A binder for this site has to satisfy greasy and charged side chains at once. The target, a probable glycine cleavage system H protein from Archaea, presents strands and loops where valines, an isoleucine and a tyrosine mix with acidic residues and a lysine. Covering the hydrophobic parts risks stripping water from charges that then need new partners.

The target sequence: MVAEDYEIPEGLYYSEEHEWVKVEDNLARVGITDYAQDQLGDVVYADLPEPGDKVKQTTEEKSEEMELGAVESIKAVSSVYSPLSGEVKEVNDDLEDQPELVNTDPYTGGWICVIDPEDLDSELENLMDAKAYADFLESEE

The starting antibody Fv: VH: QVQLQQSGPELEKPGASVKISCKASGYTFKSHTMNWVKQSHGKSLEWIGLILPRSGYTSYNQKFRGKATLTVDKSSSTAYMDLLSLTSEDSAVYFCARLEGDYLSLDYWGSGTPVTVSS VL: DIELTQSPAIMSASPGEKVTMTCSASSSEAELHWYQQKSGTSPKRWIYDASKLESGVPGRFSGSGSGNSYSLTISSVEAEDDATYYCQQSYQLPMTFGSGTKVEIK

Modelled complex:
Amino acid sequence: MVAEDYEIPEGLYYSEEHEWVKVEDNLARVGITDYAQDQLGDVVYADLPEPGDKVKQTTEEKSEEMELGAVESIKAVSSVYSPLSGEVKEVNDDLEDQPELVNTDPYTGGWICVIDPEDLDSELENLMDAKAYADFLESEE
Amino acid sequence: QVQLQQSGPELEKPGASVKISCKASGYTFKSHTMNWVKQSHGKSLEWIGLILPRSGYTSYNQKFRGKATLTVDKSSSTAYMDLLSLTSEDSAVYFCARLEGDYLSLDYWGSGTPVTVSS
Amino acid sequence: DIELTQSPAIMSASPGEKVTMTCSASSSEAELHWYQQKSGTSPKRWIYDASKLESGVPGRFSGSGSGNSYSLTISSVEAEDDATYYCQQSYQLPMTFGSGTKVEIK
């Protein structure tokens, strides 16, 4: 099964765009999943947001205000869409010199940004837990 | 329809520089890397380097470091290659080519820009 | 760098003949592709990922191989197949090309 080939940590929330959310003291840490980094290939550049940027939770009809940034490989560009509405509080400056952390440590050192969410509890209801994300990967394949 | 339109033939003297353009149309310019290839007399093809149009990130064949510089203008969907300090060995046809990411092959090629360096 | 050795450099064939050309890589792995170039034109992607035919490529063309050894076969050549065929690897940067096999149709 496709989901068995990839790490999907429990205790995180997942989007259909293959972002993860870790809730930390009413803040939300965001990155891309193990599946997404594998599909993208070796990351050579991360186009990060800036602290103070305001974003909206991603819906099916994507718009500029939903985009946090992008990660790039020679193979492809992957837009990073925000799983939550809010304001960017912190970005992972390590990715400027070590963009490969997105590949090697997608759930730890490879995080993208921290969001101060506008409506955390409500918007988390639109995201998937690990089991639902695993089922989602199987249905997309 | 994907098209890569290259600038026309160049005739230069040794020591000069030249800037070659490659205007892309028919696809989202930022979604694919742009590559440059040199075809020398005698049919040899050499990969020069690539540029990621969104970020401007470049990777060069070591042989062409200091010789070629790759840039893009995202507003005009145009990639550029500067060739510096021309010598007769730089006389060739230069192609831009789009990378198809699923298989890492060059799926569309420009028409080619002949560069002649007279002695 | 991965070297690609193409053989033969030049071949002649009459319409209807089967021709086979080879591309050997100096690496044990290559992500190999083939391009057709007619005189005075740009190369065209012809076969990608060793065996997949580009849209519009006639079915008389086939590609095979893996690892360090690849071939392109034309089961029954036609006049329009008069061209030079290049292999190219994308397994490792710098991307590299073979020196080409020129097919001349009599």

HC and LC mark the binder's heavy and light chains, numbered sequentially rather than by an antibody scheme. All structures and outcomes here are computed predictions about the interface, not measurements.

## HC position 52

The HC leucine 52 to phenylalanine variant is predicted to bind far less tightly than the starting design, our first running best. The leucine, in CDR-H2, rests against target Glu72 and Ile74. With phenylalanine, no reliable bound arrangement emerges, perhaps because a rigid ring fits poorly here. Leucine stays.

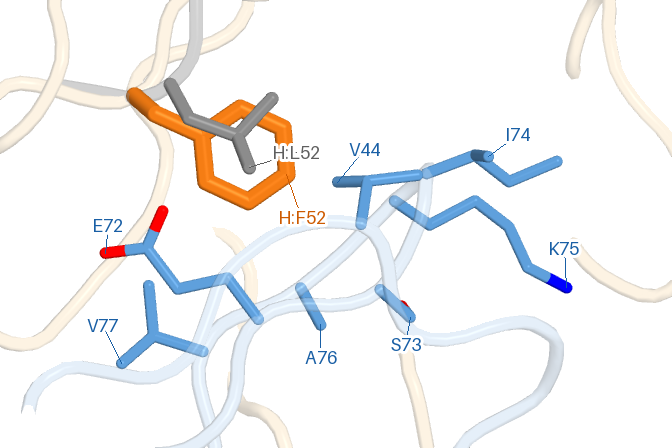
HC leucine 52 to phenylalanine near target Glu72 and Ile74, with the old side chain gray, the new one orange and target residues blue. Only one of the repeated predictions is pictured each time, with dashes for its possible hydrogen bonds; the text goes by what most predictions agree on, which may be fewer bonds.

## HC position 30

Carrying HC lysine 30 to threonine, the binder improves on the running best in predicted binding. Either residue at this CDR-H1 position only grazes target Val77, and HC Arg54 loses its salt bridge to target Glu67. The contacts do not explain the gain, but the edit carries forward.

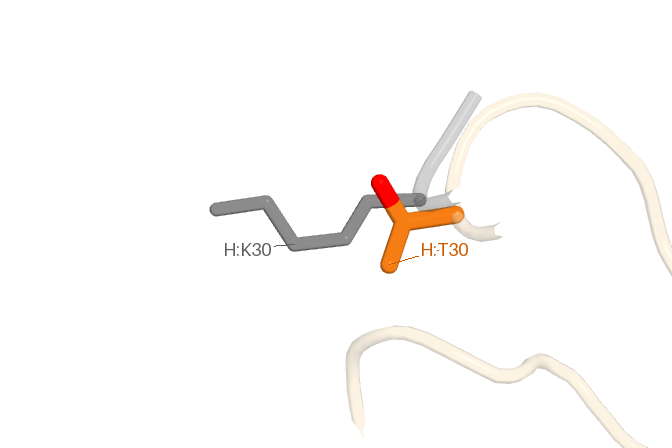
HC lysine 30 to threonine, with no target residue close enough to draw.

## HC positions 32, 57 and 100, LC position 31

This variant combines HC histidine 32 to tyrosine, HC tyrosine 57 to phenylalanine, HC glutamate 100 to aspartate and LC glutamate 31 to tyrosine. The predicted effect on binding is strongly unfavorable.

Only HC position 57, in CDR-H2, has a steady contact, with either ring lying against target Val44. Elsewhere, HC Thr33 trades packing against target Ile74 for a hydrogen bond to its backbone. Losing the tyrosine hydroxyl may matter, but no edit is isolated, and none is kept.

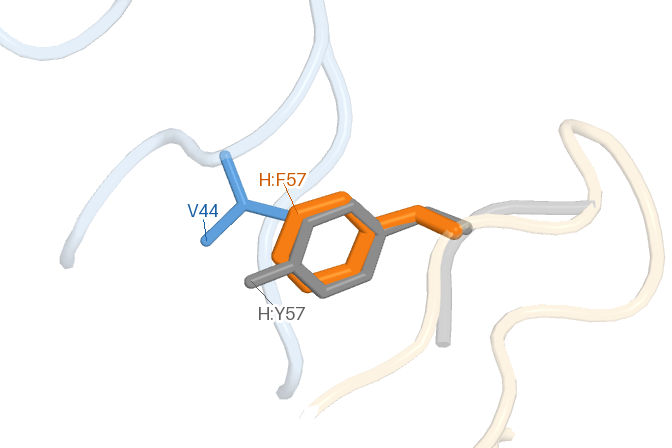
HC tyrosine 57 to phenylalanine beside target Val44.

## HC position 54

The HC arginine 54 to lysine variant's predicted binding falls far short of the running best. This CDR-H2 arginine forms salt bridges with target Asp47 and Glu72. Lysine lies against target Ala70, Glu72 and Val77 but bridges to neither acid. Positive charge alone seems insufficient, probably because arginine's broad guanidinium group can span carboxylates that lysine's compact amine cannot. Arginine stays.

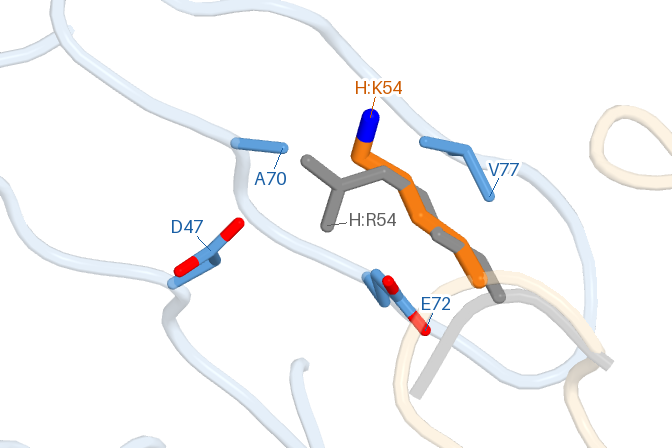
HC arginine 54 to lysine among target Asp47, Ala70, Glu72 and Val77.

## HC position 32, LC positions 31, 91 and 95

With HC histidine 32 to tyrosine, LC glutamate 31 to tyrosine, LC tyrosine 91 to lysine and LC methionine 95 to tyrosine in place, the binder is predicted to outperform the running best.

None of the old residues has a steady target contact. Of the new ones, only LC Tyr95 in CDR-L3 reaches the target, brushing Ile74. HC Leu99 now leans on that isoleucine, and HC Thr33 again swaps packing for the backbone hydrogen bond. A snugger fit around target Ile74 may help, though the same hydrogen bond also appears in the much poorer variant with HC Phe57. The edits share the credit and all carry forward.

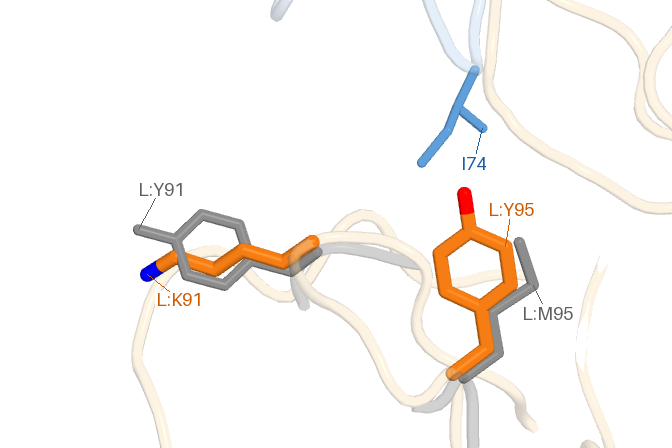
LC methionine 95 to tyrosine and LC tyrosine 91 to lysine, with target Ile74.

## HC position 55

Computed scoring places HC serine 55 to leucine far below the running best. This CDR-H2 serine sits against target Tyr45 and hydrogen bonds to target Glu72, with both backbone and side chain involved. The leucine variant cannot be placed on the target with confidence. Leucine adds bulk and removes a hydroxyl, so the spot probably needs something small and polar. Serine stays.

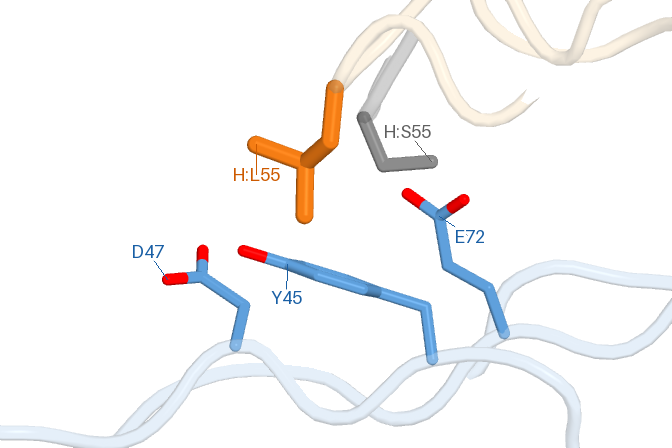
HC serine 55 to leucine near target Tyr45, Asp47 and Glu72.

## HC position 33

The HC threonine 33 to phenylalanine variant is expected to bind far less tightly than the running best. Threonine, in CDR-H1, hydrogen bonds to the backbone of target Ile74, while the variant yields no dependable complex. A phenyl ring cannot make that bond and may crowd the target loop. The edit is dropped.

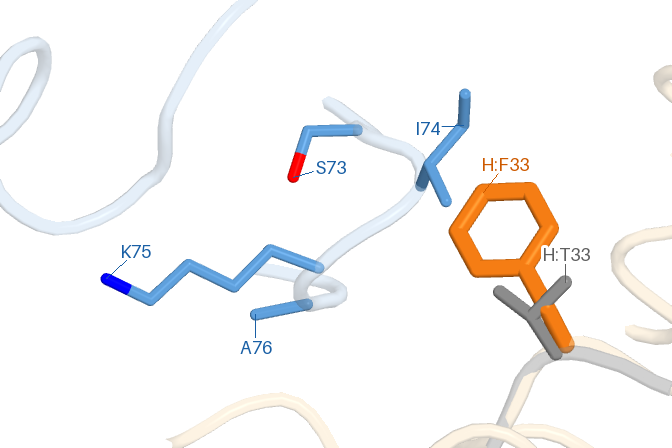
HC threonine 33 to phenylalanine, laid onto the earlier design's pose near target Ser73, Ile74 and Lys75.

## HC positions 32 and 100, LC positions 30 and 31

Carrying HC tyrosine 32 to histidine, HC glutamate 100 to aspartate, LC alanine 30 to valine and LC tyrosine 31 to glutamate, the binder is about unchanged in predicted binding. None of these positions holds a steady target contact before or after, and the running best stands.

Two of the edits undo parts of the last accepted variant at no apparent cost. That hints, without proving it, that its gain comes from the CDR-L3 edits.

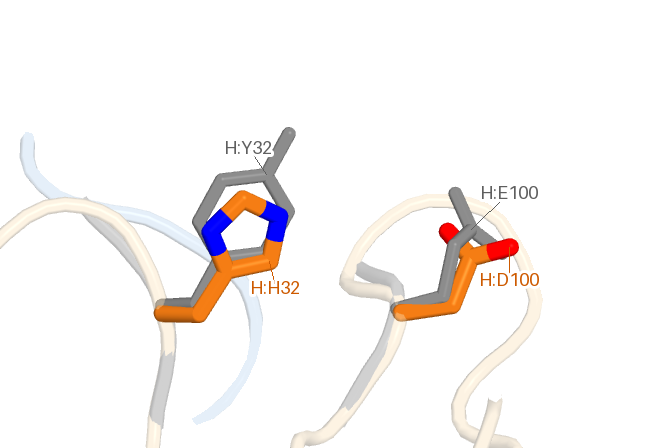
HC tyrosine 32 to histidine and HC glutamate 100 to aspartate, with no target residue close enough to draw.

## HC positions 52, 55, 101 and 104

Here the HC takes leucine 52 to tryptophan, serine 55 to threonine, glycine 101 to alanine and leucine 104 to tyrosine. The computed effect on binding is very unfavorable.

Beforehand, HC Leu52 touches target Ile74 and HC Ser55 bonds to target Glu72. In CDR-H3, HC Leu104 rests on target Lys75, which HC Gly101 just skims. Afterward, there is no trustworthy pose. Every edit enlarges a residue at the interface, so crowding is plausible, though no single culprit stands out. All are discarded.

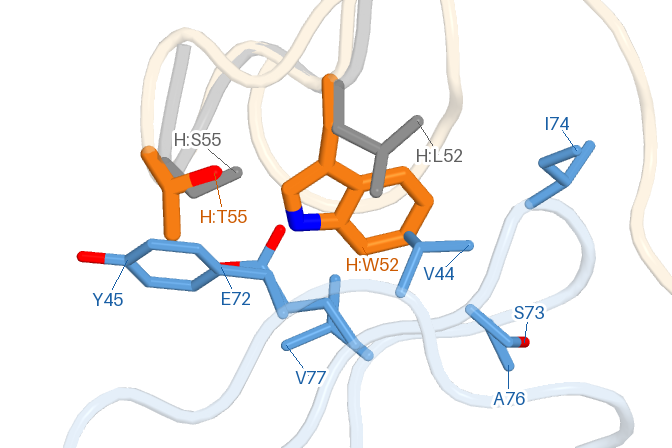
HC leucine 52 to tryptophan and HC serine 55 to threonine, laid onto the earlier design's pose near target Tyr45, Glu72 and Ile74.

## HC positions 32, 52 and 57, LC position 94

For the variant with HC tyrosine 32 to histidine, HC leucine 52 to tyrosine, HC tyrosine 57 to histidine and LC proline 94 to alanine, predicted binding trails the running best by a wide margin.

HC Tyr52 spreads beyond target Ile74 onto Val44, Glu72 and Ser73, but HC His57 hardly reaches target Val44. The other edited positions have no steady contact. Meanwhile, HC Thr33 loses its hydrogen bond, and HC Arg54 loses its packing against target Asp47 and Glu72. The new tyrosine may gain contact at its neighbors' expense, although the edits cannot be separated. None is kept.

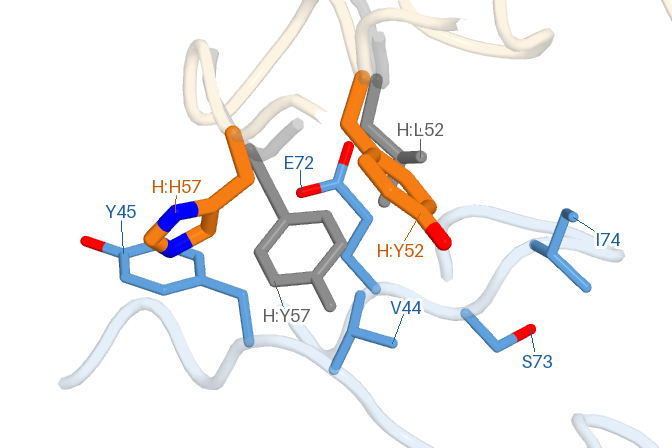
HC leucine 52 to tyrosine and HC tyrosine 57 to histidine near target Val44, Glu72, Ser73 and Ile74.

## HC position 57

With HC tyrosine 57 to tryptophan in place, the binder is predicted to beat the running best. Both rings lie against target Val44, and HC Leu99 gives up its contact with target Ile74. The larger indole may cover the valine better while retaining a polar group. That would fit the poorer variants containing phenylalanine or histidine here, though both carry other edits. Tryptophan carries forward.

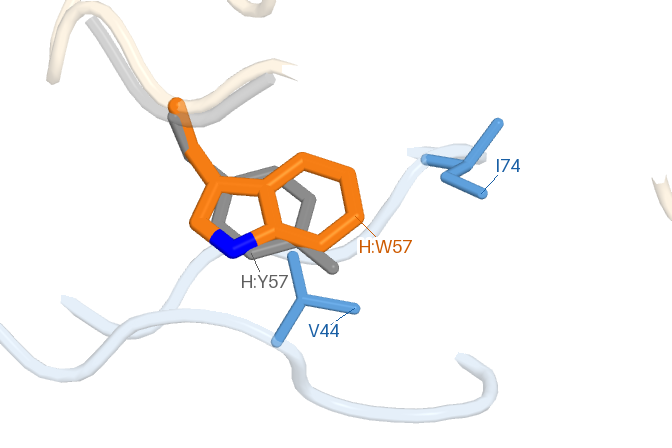
HC tyrosine 57 to tryptophan beside target Val44 and Ile74.

## HC position 54 in a new background

Scoring HC arginine 54 to lysine on the updated design puts its predicted binding below the running best. Lysine touches target Glu72 and Val77, but the salt bridges to target Asp47 and Glu72 vanish again. The penalty is less severe this time, yet it again suggests that the shape of the charged group matters. Arginine remains.

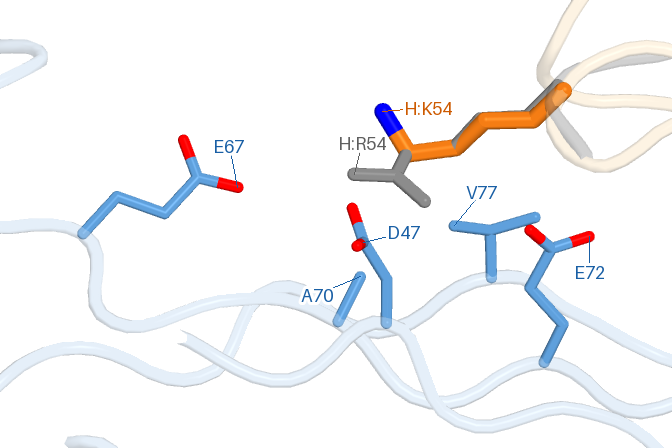
HC arginine 54 to lysine near target Asp47, Glu67, Glu72 and Val77.

## HC position 33 revisited

The HC threonine 33 to glycine variant is predicted to bind less tightly than the running best. The hydrogen bond to the target Ile74 backbone disappears with the side chain. HC Arg54 also loses its packing against target Asp47 and Glu72, and its salt bridge to the latter.

New contacts from HC Arg54 to target Val77 and from HC Trp57 to target Ile74 apparently do not compensate. Threonine may help align the wider interface, and it stays.

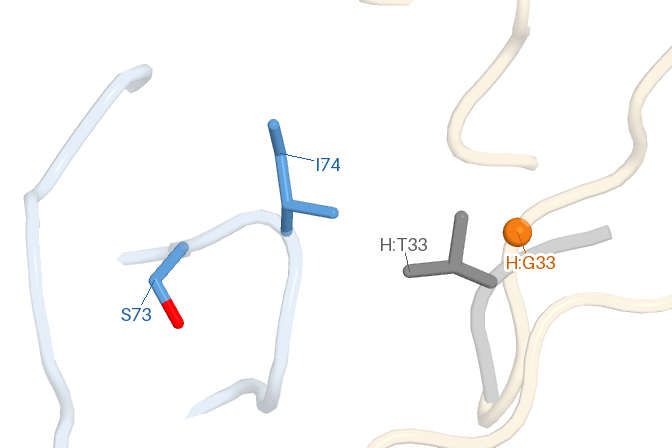
HC threonine 33 to glycine beside target Ser73 and Ile74.

## HC positions 52, 55, 57 and 104

Carrying the HC edits leucine 52 to threonine, serine 55 to lysine, tryptophan 57 to leucine and leucine 104 to aspartate, the binder is severely impaired in predicted binding.

In the running best, HC Leu52 only brushes the target, but HC Ser55 engages target Tyr45 and Glu72, HC Trp57 covers target Val44, and HC Leu104 meets target Lys75. The variant has no convincing bound pose. Its new charges look complementary to target Glu72 and Lys75, but lost packing and hydrogen bonds probably outweigh any attraction. The edits are dropped.

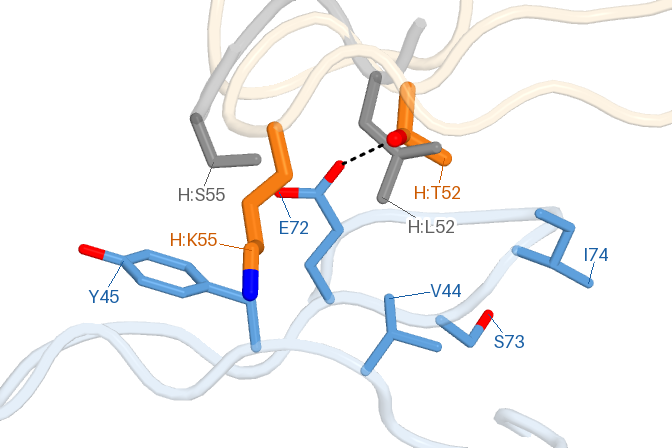
HC leucine 52 to threonine and HC serine 55 to lysine near target Tyr45, Glu72 and Ile74.

## What the target wants

The overall best design is the HC tyrosine 57 to tryptophan variant, which also inherits HC Thr30 and Tyr32 and LC Tyr31, Lys91 and Tyr95. Its interface is modelled with confidence, and its predicted binding is far better than the starting design's.

Its sequence: VH: QVQLQQSGPELEKPGASVKISCKASGYTFTSYTMNWVKQSHGKSLEWIGLILPRSGWTSYNQKFRGKATLTVDKSSSTAYMDLLSLTSEDSAVYFCARLEGDYLSLDYWGSGTPVTVSS VL: DIELTQSPAIMSASPGEKVTMTCSASSSEAYLHWYQQKSGTSPKRWIYDASKLESGVPGRFSGSGSGNSYSLTISSVEAEDDATYYCQQSKQLPYTFGSGTKVEIK

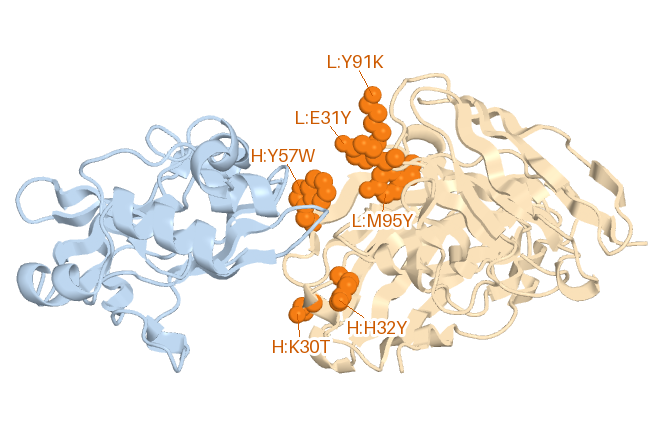
The whole final complex, with the target pale blue, the binder pale orange and side chains that differ from the start as orange spheres.

The predictions favor precise polar partners: arginine at HC 54 for target Asp47 and Glu72, a small serine at HC 55 for target Tyr45 and Glu72, and threonine at HC 33 for the target Ile74 backbone. Around these, they favor hydrophobic cover, with tryptophan at HC 57 on target Val44. The best design also retains leucines at HC 50 and LC 93 on target Ile74 and at HC 104 on target Lys75, though none is tested alone. Threonine is preferred to lysine at HC 30, for reasons the contacts leave open.

The predictions argue against aromatic rings at HC 52, lysine at HC 54, extra bulk at HC 55, and either a ring or a missing side chain at HC 33.